The target is a bacterial DUF6036 domain-containing protein.

Target sequence: MQLFEPIFHALEAGRVRYVAVGGIATVLHGVIRLTRDVDLVVDLEPAEARRAVGVLTALGYAPAVPVPAEAFADPTQRAAWAREKQMVVLSFRDQRGYVAVDLFVAYPMDFEELWNRSVVMMAGETAIRVASLDDLIQLKRTAGRPQDLLDVERLEQIRGMRSR

Starting minibinder: MKDKLTKKDAKAFKKVYKKVQKWIEKKNGKDVTEKSIKKEVKKHVKDDHDYYPYVVDLAVLALLALLARLK

The two are predicted to dock like this:
Amino acid sequence: MQLFEPIFHALEAGRVRYVAVGGIATVLHGVIRLTRDVDLVVDLEPAEARRAVGVLTALGYAPAVPVPAEAFADPTQRAAWAREKQMVVLSFRDQRGYVAVDLFVAYPMDFEELWNRSVVMMAGETAIRVASLDDLIQLKRTAGRPQDLLDVERLEQIRGMRSR
Amino acid sequence: MKDKLTKKDAKAFKKVYKKVQKWIEKKNGKDVTEKSIKKEVKKHVKDDHDYYPYVVDLAVLALLALLARLK
Repeated sequence: MQLFEPIFHALEAGRVRYVAVGGIATVLHGVIRLTRDVDLVVDLEPAEARRAVGVLTALGYAPAVPVPAEAFADPTQRAAWAREKQMVVLSFRDQRGYVAVDLFVAYPMDFEELWNRSVVMMAGETAIRVASLDDLIQLKRTAGRPQDLLDVERLEQIRGMRSR
Repeated sequence: MKDKLTKKDAKAFKKVYKKVQKWIEKKNGKDVTEKSIKKEVKKHVKDDHDYYPYVVDLAVLALLALLARLK
């Protein structure tokens, strides 16, 4: 059974402008820990955001809260969610519920810089666009939750090894 | 995160990842393919229905990324 690879395959085939962050990016950089989330920063330009939602919808993913999936592409709606609901991500799930695909409703850092610094990792023949090690560390320090700070510790060790 | 990972799931992931990582490194990546990684991962995960799919799939994904870094 494939859960993670099909998501990235579809995002790449659909030419979605995304960068993987959070736990999945942490694991892909070499930290050995389990996650059930695919955290994505996507280009929030309405046409690009609509493309991202369209890809997830075609895979059978739908919002985990009672909002229309297509509302994600509306910047006024996203701003209202962030302000009124304290929403950081809109989570998408399929019927199986094994994986949550989380889309940031607002940029946690400048998107074009995150995109330009991102790295493409190959998992077999599937390309996965992942936040740079430096950006991933910065994002986790800003988030600052206990698990994020543990991840930073390991990511800093990996960064030290790579710069030798 | 709404859906908490169990300690059982987390332990299973670490065990399989480390065993297959060691297997890849012993071979220095030689003749290691996506197919052989999938096969090797499945050898080390109990057929426990509740956590098997995402533990196996994440392990395979992460080990393929590791393999690419070795090359």

All structures and binding effects described here are computed predictions, not measurements.

Step 1 tests F13->Y and L61->F on the starting binder, and the predicted affinity improves. In the binder's first helix, Y13 keeps the old contacts with target I32, R33 and L34. In its third helix, F61 retains target E5, L28, A123 and I128 and adds F4, F8 and I24. The ring plausibly fills this largely hydrophobic pocket better than leucine, though its effect is not isolated. Both substitutions carry forward as the baseline.

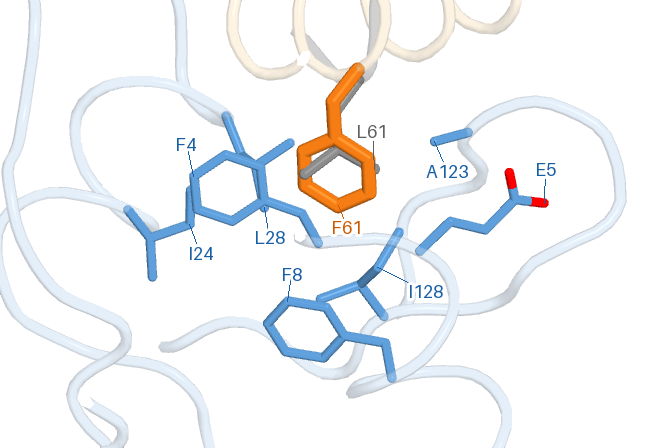
L61->F among target F4, F8, I24, L28 and I128, with the old side chain gray, the new one orange and target residues blue. Dashes in these pictures mark polar contacts in a single prediction; the text goes by what most predictions agree on, which may be fewer bonds.

Step 2 computes Y54->R and D57->E, both in the third helix, and the outcome is about flat for binding. R54 loses most of the tyrosine's packing and its hydrogen bonds to the backbone of target T35 and R36, and brings positive charge near R36. E57 gives up hydrogen bonds to the backbone of target L3 and F4 and approaches the like-charged E5. These changes look unfavorable and do not explain the tie. The baseline stays.

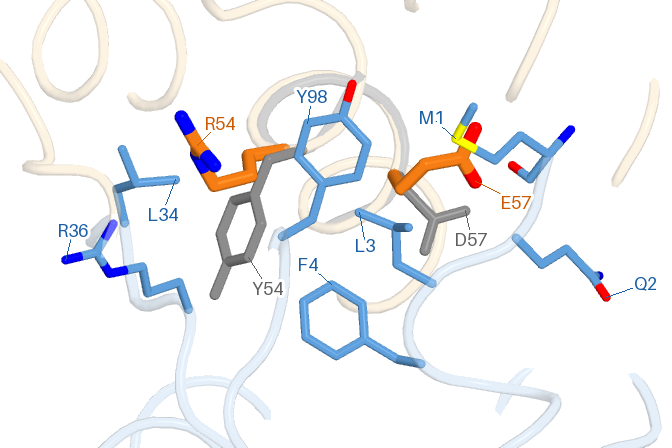
Y54->R and D57->E near target L3, F4, R36 and Y98.

In step 3, Y13->I and Y17->G make the binder a far poorer predicted binder of the target. I13 reaches only target L34, and G17 has no side chain to rest on target I32. Reduced cover of this loop, perhaps compounded by glycine loosening the helix, may account for the drop. Neither is kept.

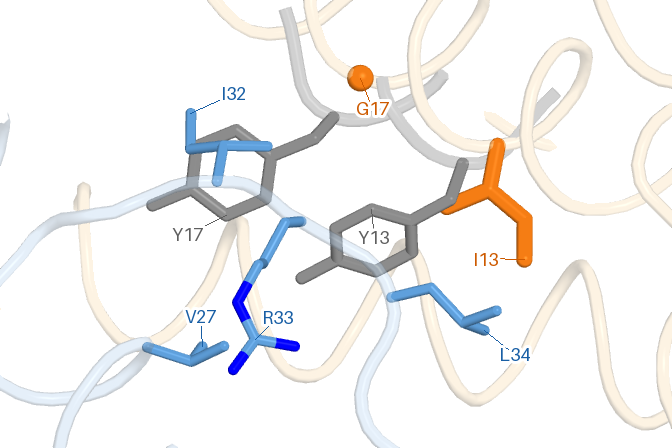
Y13->I and Y17->G beside target I32, R33 and L34.

Following A10->G and Y51->D in step 4, the target is expected to be bound about as well as by the baseline. Binder position 10 only grazes target L34 either way. In the binder's loop, D51 loses the tyrosine's contact with target Y98, which appears dispensable here. The baseline is unchanged.

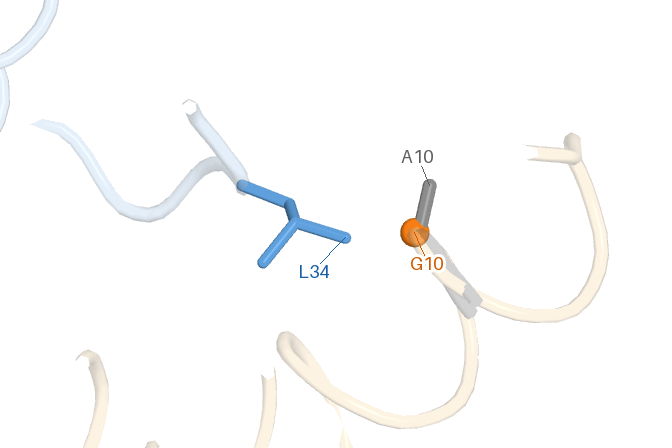
A10->G next to target L34.

Under Y17->V and A65->V in step 5, the modelled interface becomes stronger. V17 still meets target I32, so that contact needs no ring. In the third helix, A65 only brushed target L28, M122 and A123, whereas V65 sits firmly against L28, M121 and A123. Filling this nonpolar gap is the likelier source of the gain, though the two are tested together. Both join the baseline.

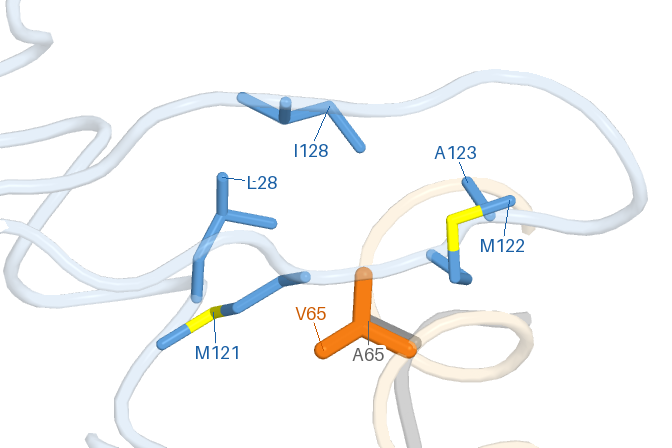
A65->V among target L28, M121, M122 and A123.

For the D50->E, R69->K variant of step 6, predicted affinity holds roughly steady. Either acid at binder loop position 50 hardly reaches target Y98. K69, at the end of the third helix, keeps the hydrogen bond to the backbone of target L28 and adds packing on M121, but remains near the positive R162. These charge-preserving swaps are not adopted.

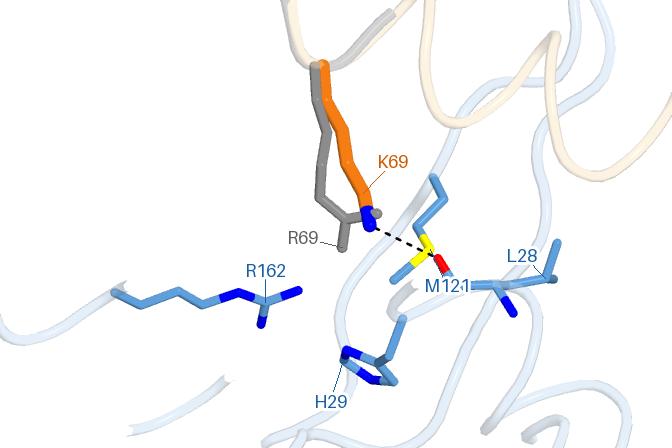
R69->K near target L28, M121 and R162.

Step 7 computes D3->G and Y54->L against the baseline, with a positive outcome for binding. Near the binder's N terminus, D3 had no stable contact, and G3 just brushes target R36. L54 keeps target L3, F4, L34 and R36 but sheds Y98, V99 and the backbone hydrogen bonds. Meanwhile, binder Y51 gains packing and a hydrogen bond with target R36, and binder K2 settles on target Y98. The smaller side chains may let their neighbors fit better. Both substitutions enter the baseline.

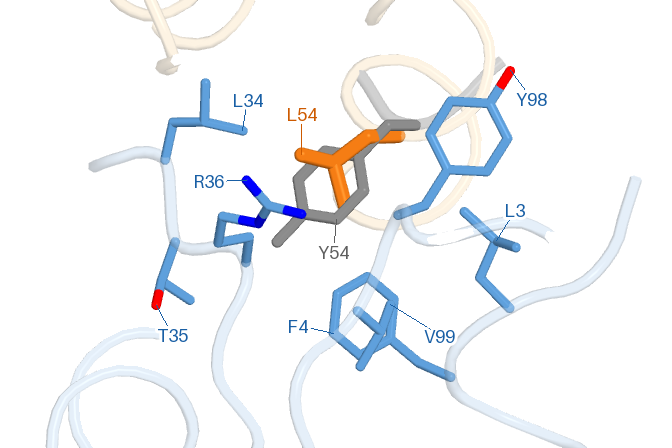
Y54->L among target L3, F4, L34, R36 and Y98.

In step 8, K7->E and D50->E give a roughly equivalent binder in the prediction. Binder position 7, in the first helix, has no lasting target contact with either charge, and E50 remains at the fringe of target Y98. The baseline stands.

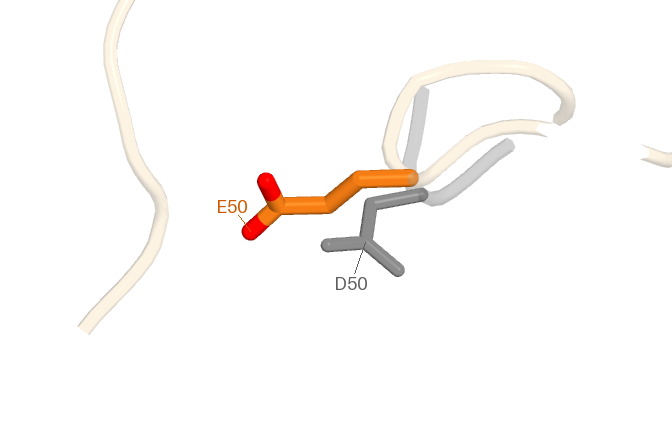
D50->E, with no target residue close enough to be drawn.

Following L5->V and Y13->I in step 9, the target is predicted to be bound far worse than by the baseline. The shorter V5, in the binder's N-terminal loop, keeps target L34 but loses R36. I13 loses target I32, as do binder K14 and K18. Y13->I has now featured in two large drops, suggesting that a ring is needed against this target loop, although each time another substitution accompanies it. Both are discarded.

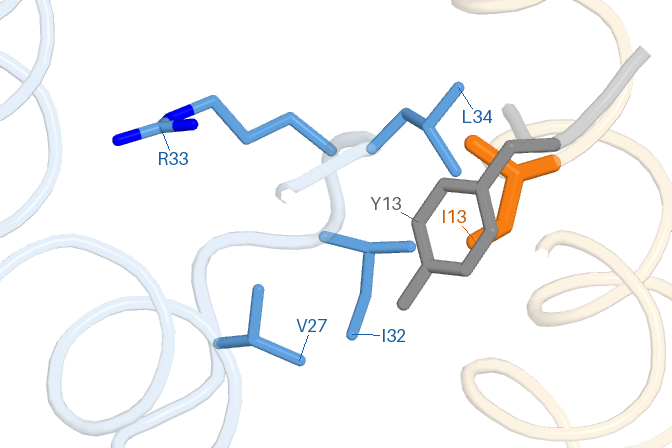
Y13->I beside target I32, R33 and L34.

Under K4->P and Q21->R in step 10, the computed interface is neither clearly stronger nor weaker. Binder position 4 stays clear of the target. In the first helix, R21 leans on target I32, which glutamine only skimmed, but this peripheral contact seems to add little. Neither carries forward.

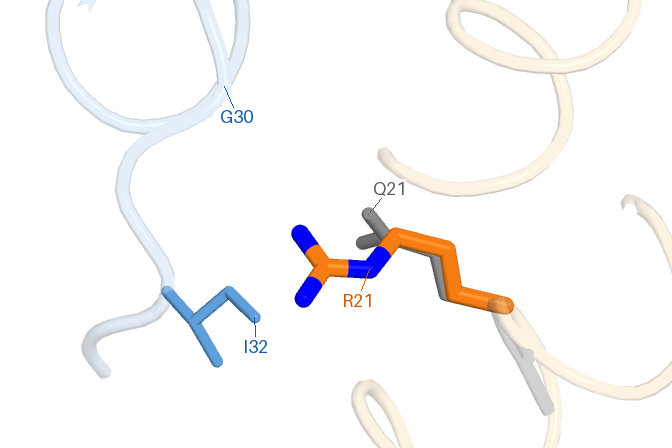
Q21->R near target G30 and I32.

For the L54->K, L58->D variant of step 11, predicted affinity declines sharply. K54 loses target F4 and L34, and D58, a helical turn along, loses V27. Both form hydrogen bonds with target T35, but these probably cannot repay the cost of burying charge on a hydrophobic patch. Binder Y13, K14 and V17 also lose target I32. Since arginine at 54 was tolerated in step 2, D58 is the stronger suspect. The baseline keeps both leucines.

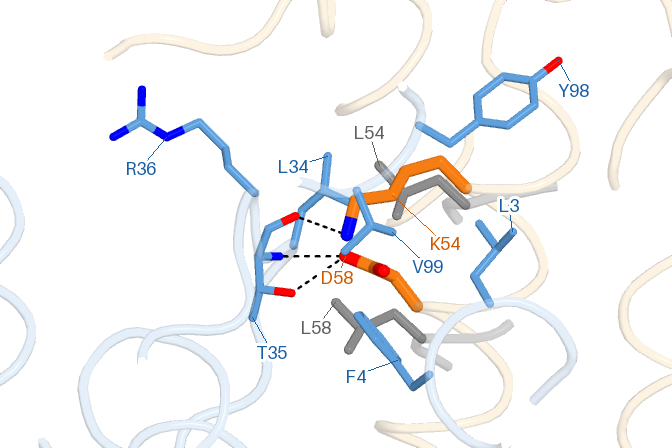
L54->K and L58->D near target F4, L34, T35 and R36.

Step 12 computes Q21->R and Y51->Q, and binding comes out essentially flat. R21 only skims target G30 and I32. Q51 preserves the hydrogen bond to target R36 while losing the ring's packing on R36 and Y98, so a polar side chain may suffice here. The baseline stays.

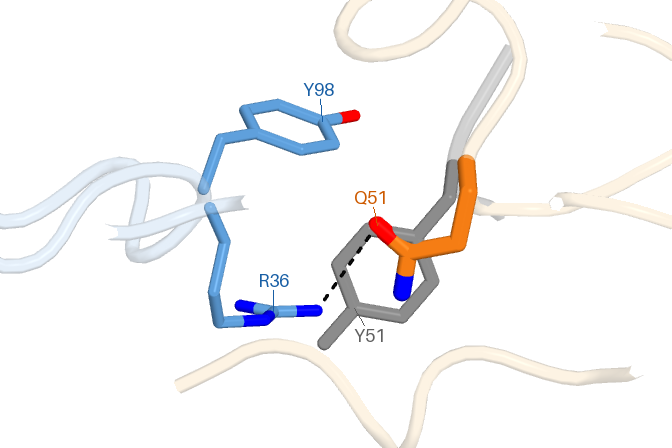
Y51->Q beside target R36 and Y98.

Relative to the baseline, A12->I and Q21->R in step 13 yield a binder predicted to be about equivalent. Binder position 12 does not engage the target as alanine or isoleucine, and R21 again lies at the edge of target G30 and I32. Neither is retained.

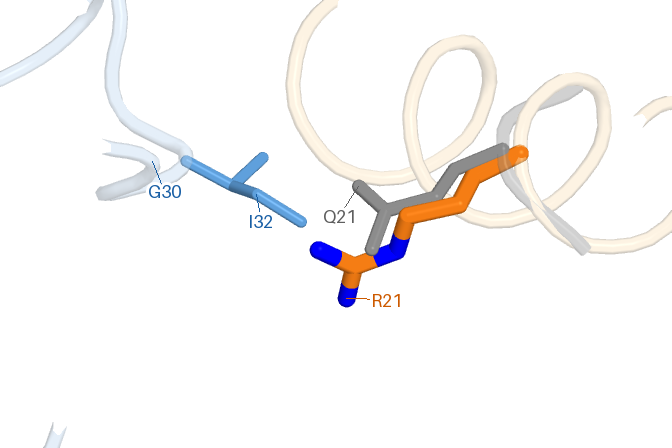
Q21->R alongside target G30 and I32.

Following Y51->L and F61->Y in step 14, the target is expected to be bound worse than by the baseline. L51 keeps target Y98 but loses both its packing and its hydrogen bond with R36. Y61 has the same neighbors as phenylalanine, yet brings a hydroxyl into a mostly nonpolar pocket. Either could be costly, although D51 was tolerated on an earlier baseline. Both are dropped.

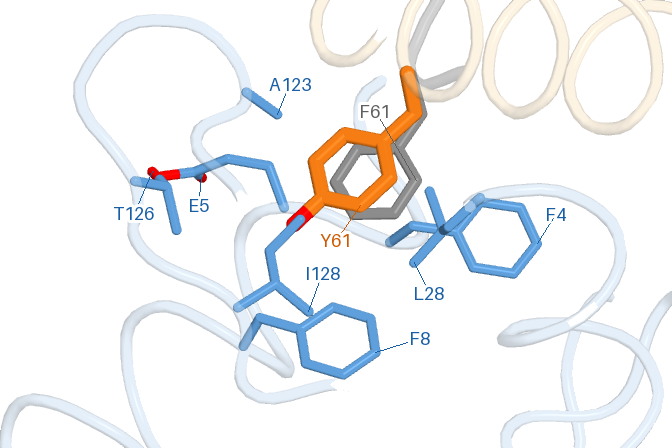
F61->Y among target F4, E5, F8, L28, A123 and I128.

Under D50->L and R69->I in step 15, the predicted interface becomes far weaker, and the binder can no longer be placed reliably. Previously, binder D50 hardly met target Y98 and binder R69 lay near the like-charged target R162, so the old contacts do not explain the loss. Hydrophobic residues at these charged positions might disturb the binder's fold or docking. The baseline is retained.

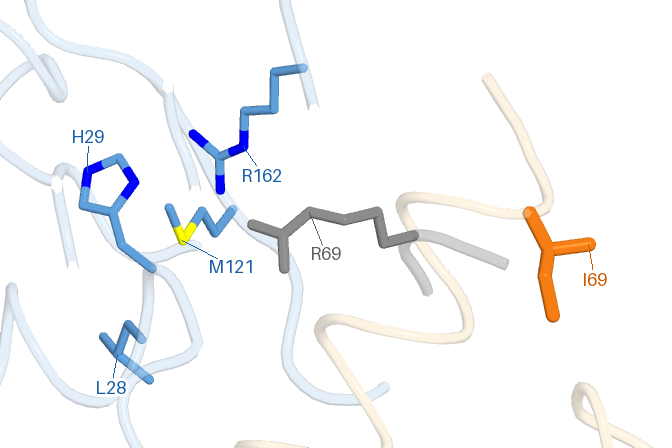
R69->I near target L28, H29, M121 and R162, with the variant laid onto the earlier design's pose.

For the K14->A, D50->E variant of step 16, computed affinity holds about steady. In the binder's first helix, A14 only brushes target I32, where lysine rested against it, and E50 again grazes target Y98. The lysine's contact looks secondary. The baseline is unchanged.

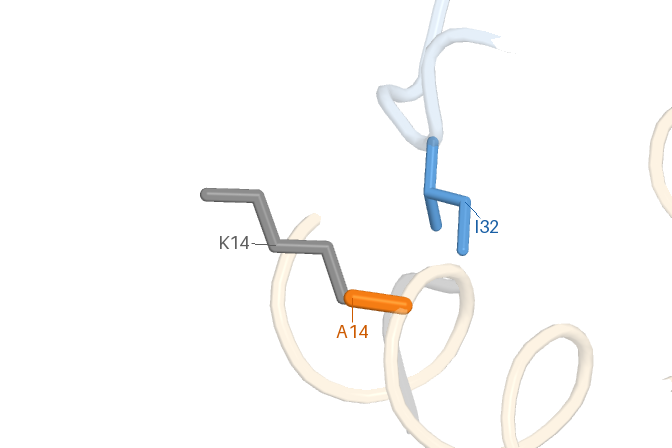
K14->A next to target I32.

Step 17 computes K11->E and R69->K, and the outcome is roughly flat for binding. Binder position 11 makes no persistent target contact with either charge. K69 gains a hydrogen bond to the backbone of target L28 and contact with M121, but still sits near R162. Neither is adopted.

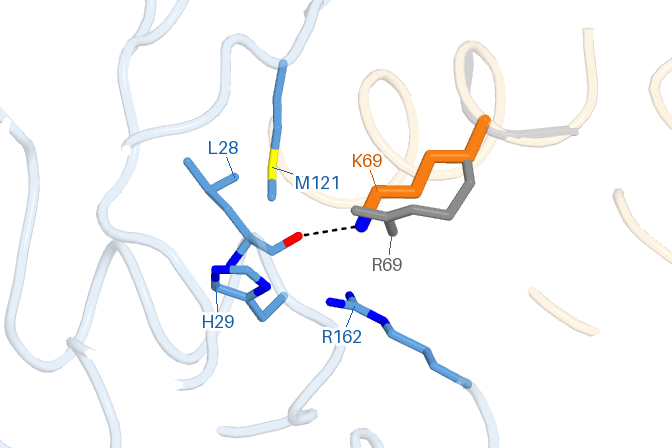
R69->K beside target L28, H29, M121 and R162.

The best design overall is the baseline from step 7, carrying D3->G, F13->Y, Y17->V, Y54->L, L61->F and A65->V. It is predicted to bind far better than the start, with a confidently modelled interface.

Final sequence: MKGKLTKKDAKAYKKVVKKVQKWIEKKNGKDVTEKSIKKEVKKHVKDDHDYYPLVVDLAVFALLVLLARLK

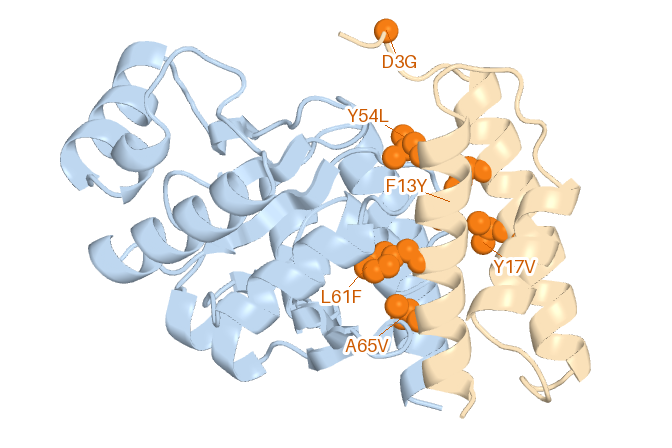
The final complex, with the target pale blue, the binder pale orange and side chains that differ from the start as orange spheres.

For this target, the predictions favor a hydrophobic face along the binder's third helix: leucines at 54 and 58 over target F4 and L34, phenylalanine at 61 in the pocket lined by target F4, F8, L28 and I128, and valine at 65 against target L28, M121 and A123. Binder D57 hydrogen-bonds to the backbone of target L3 and F4, though glutamate is tolerated. Along the target's loop from I32 to R36, they favor an aromatic residue at binder position 13, supported by L5, V17 and a hydrogen-bonding side chain at 51. Binder positions 4, 7, 10, 11, 12, 14 and 21 accept the changes tried with little predicted effect.

With the caution that substitutions always come in pairs, the predictions argue against isoleucine at binder position 13, charge at 58, combining leucine at 51 with tyrosine at 61, and making both 50 and 69 hydrophobic.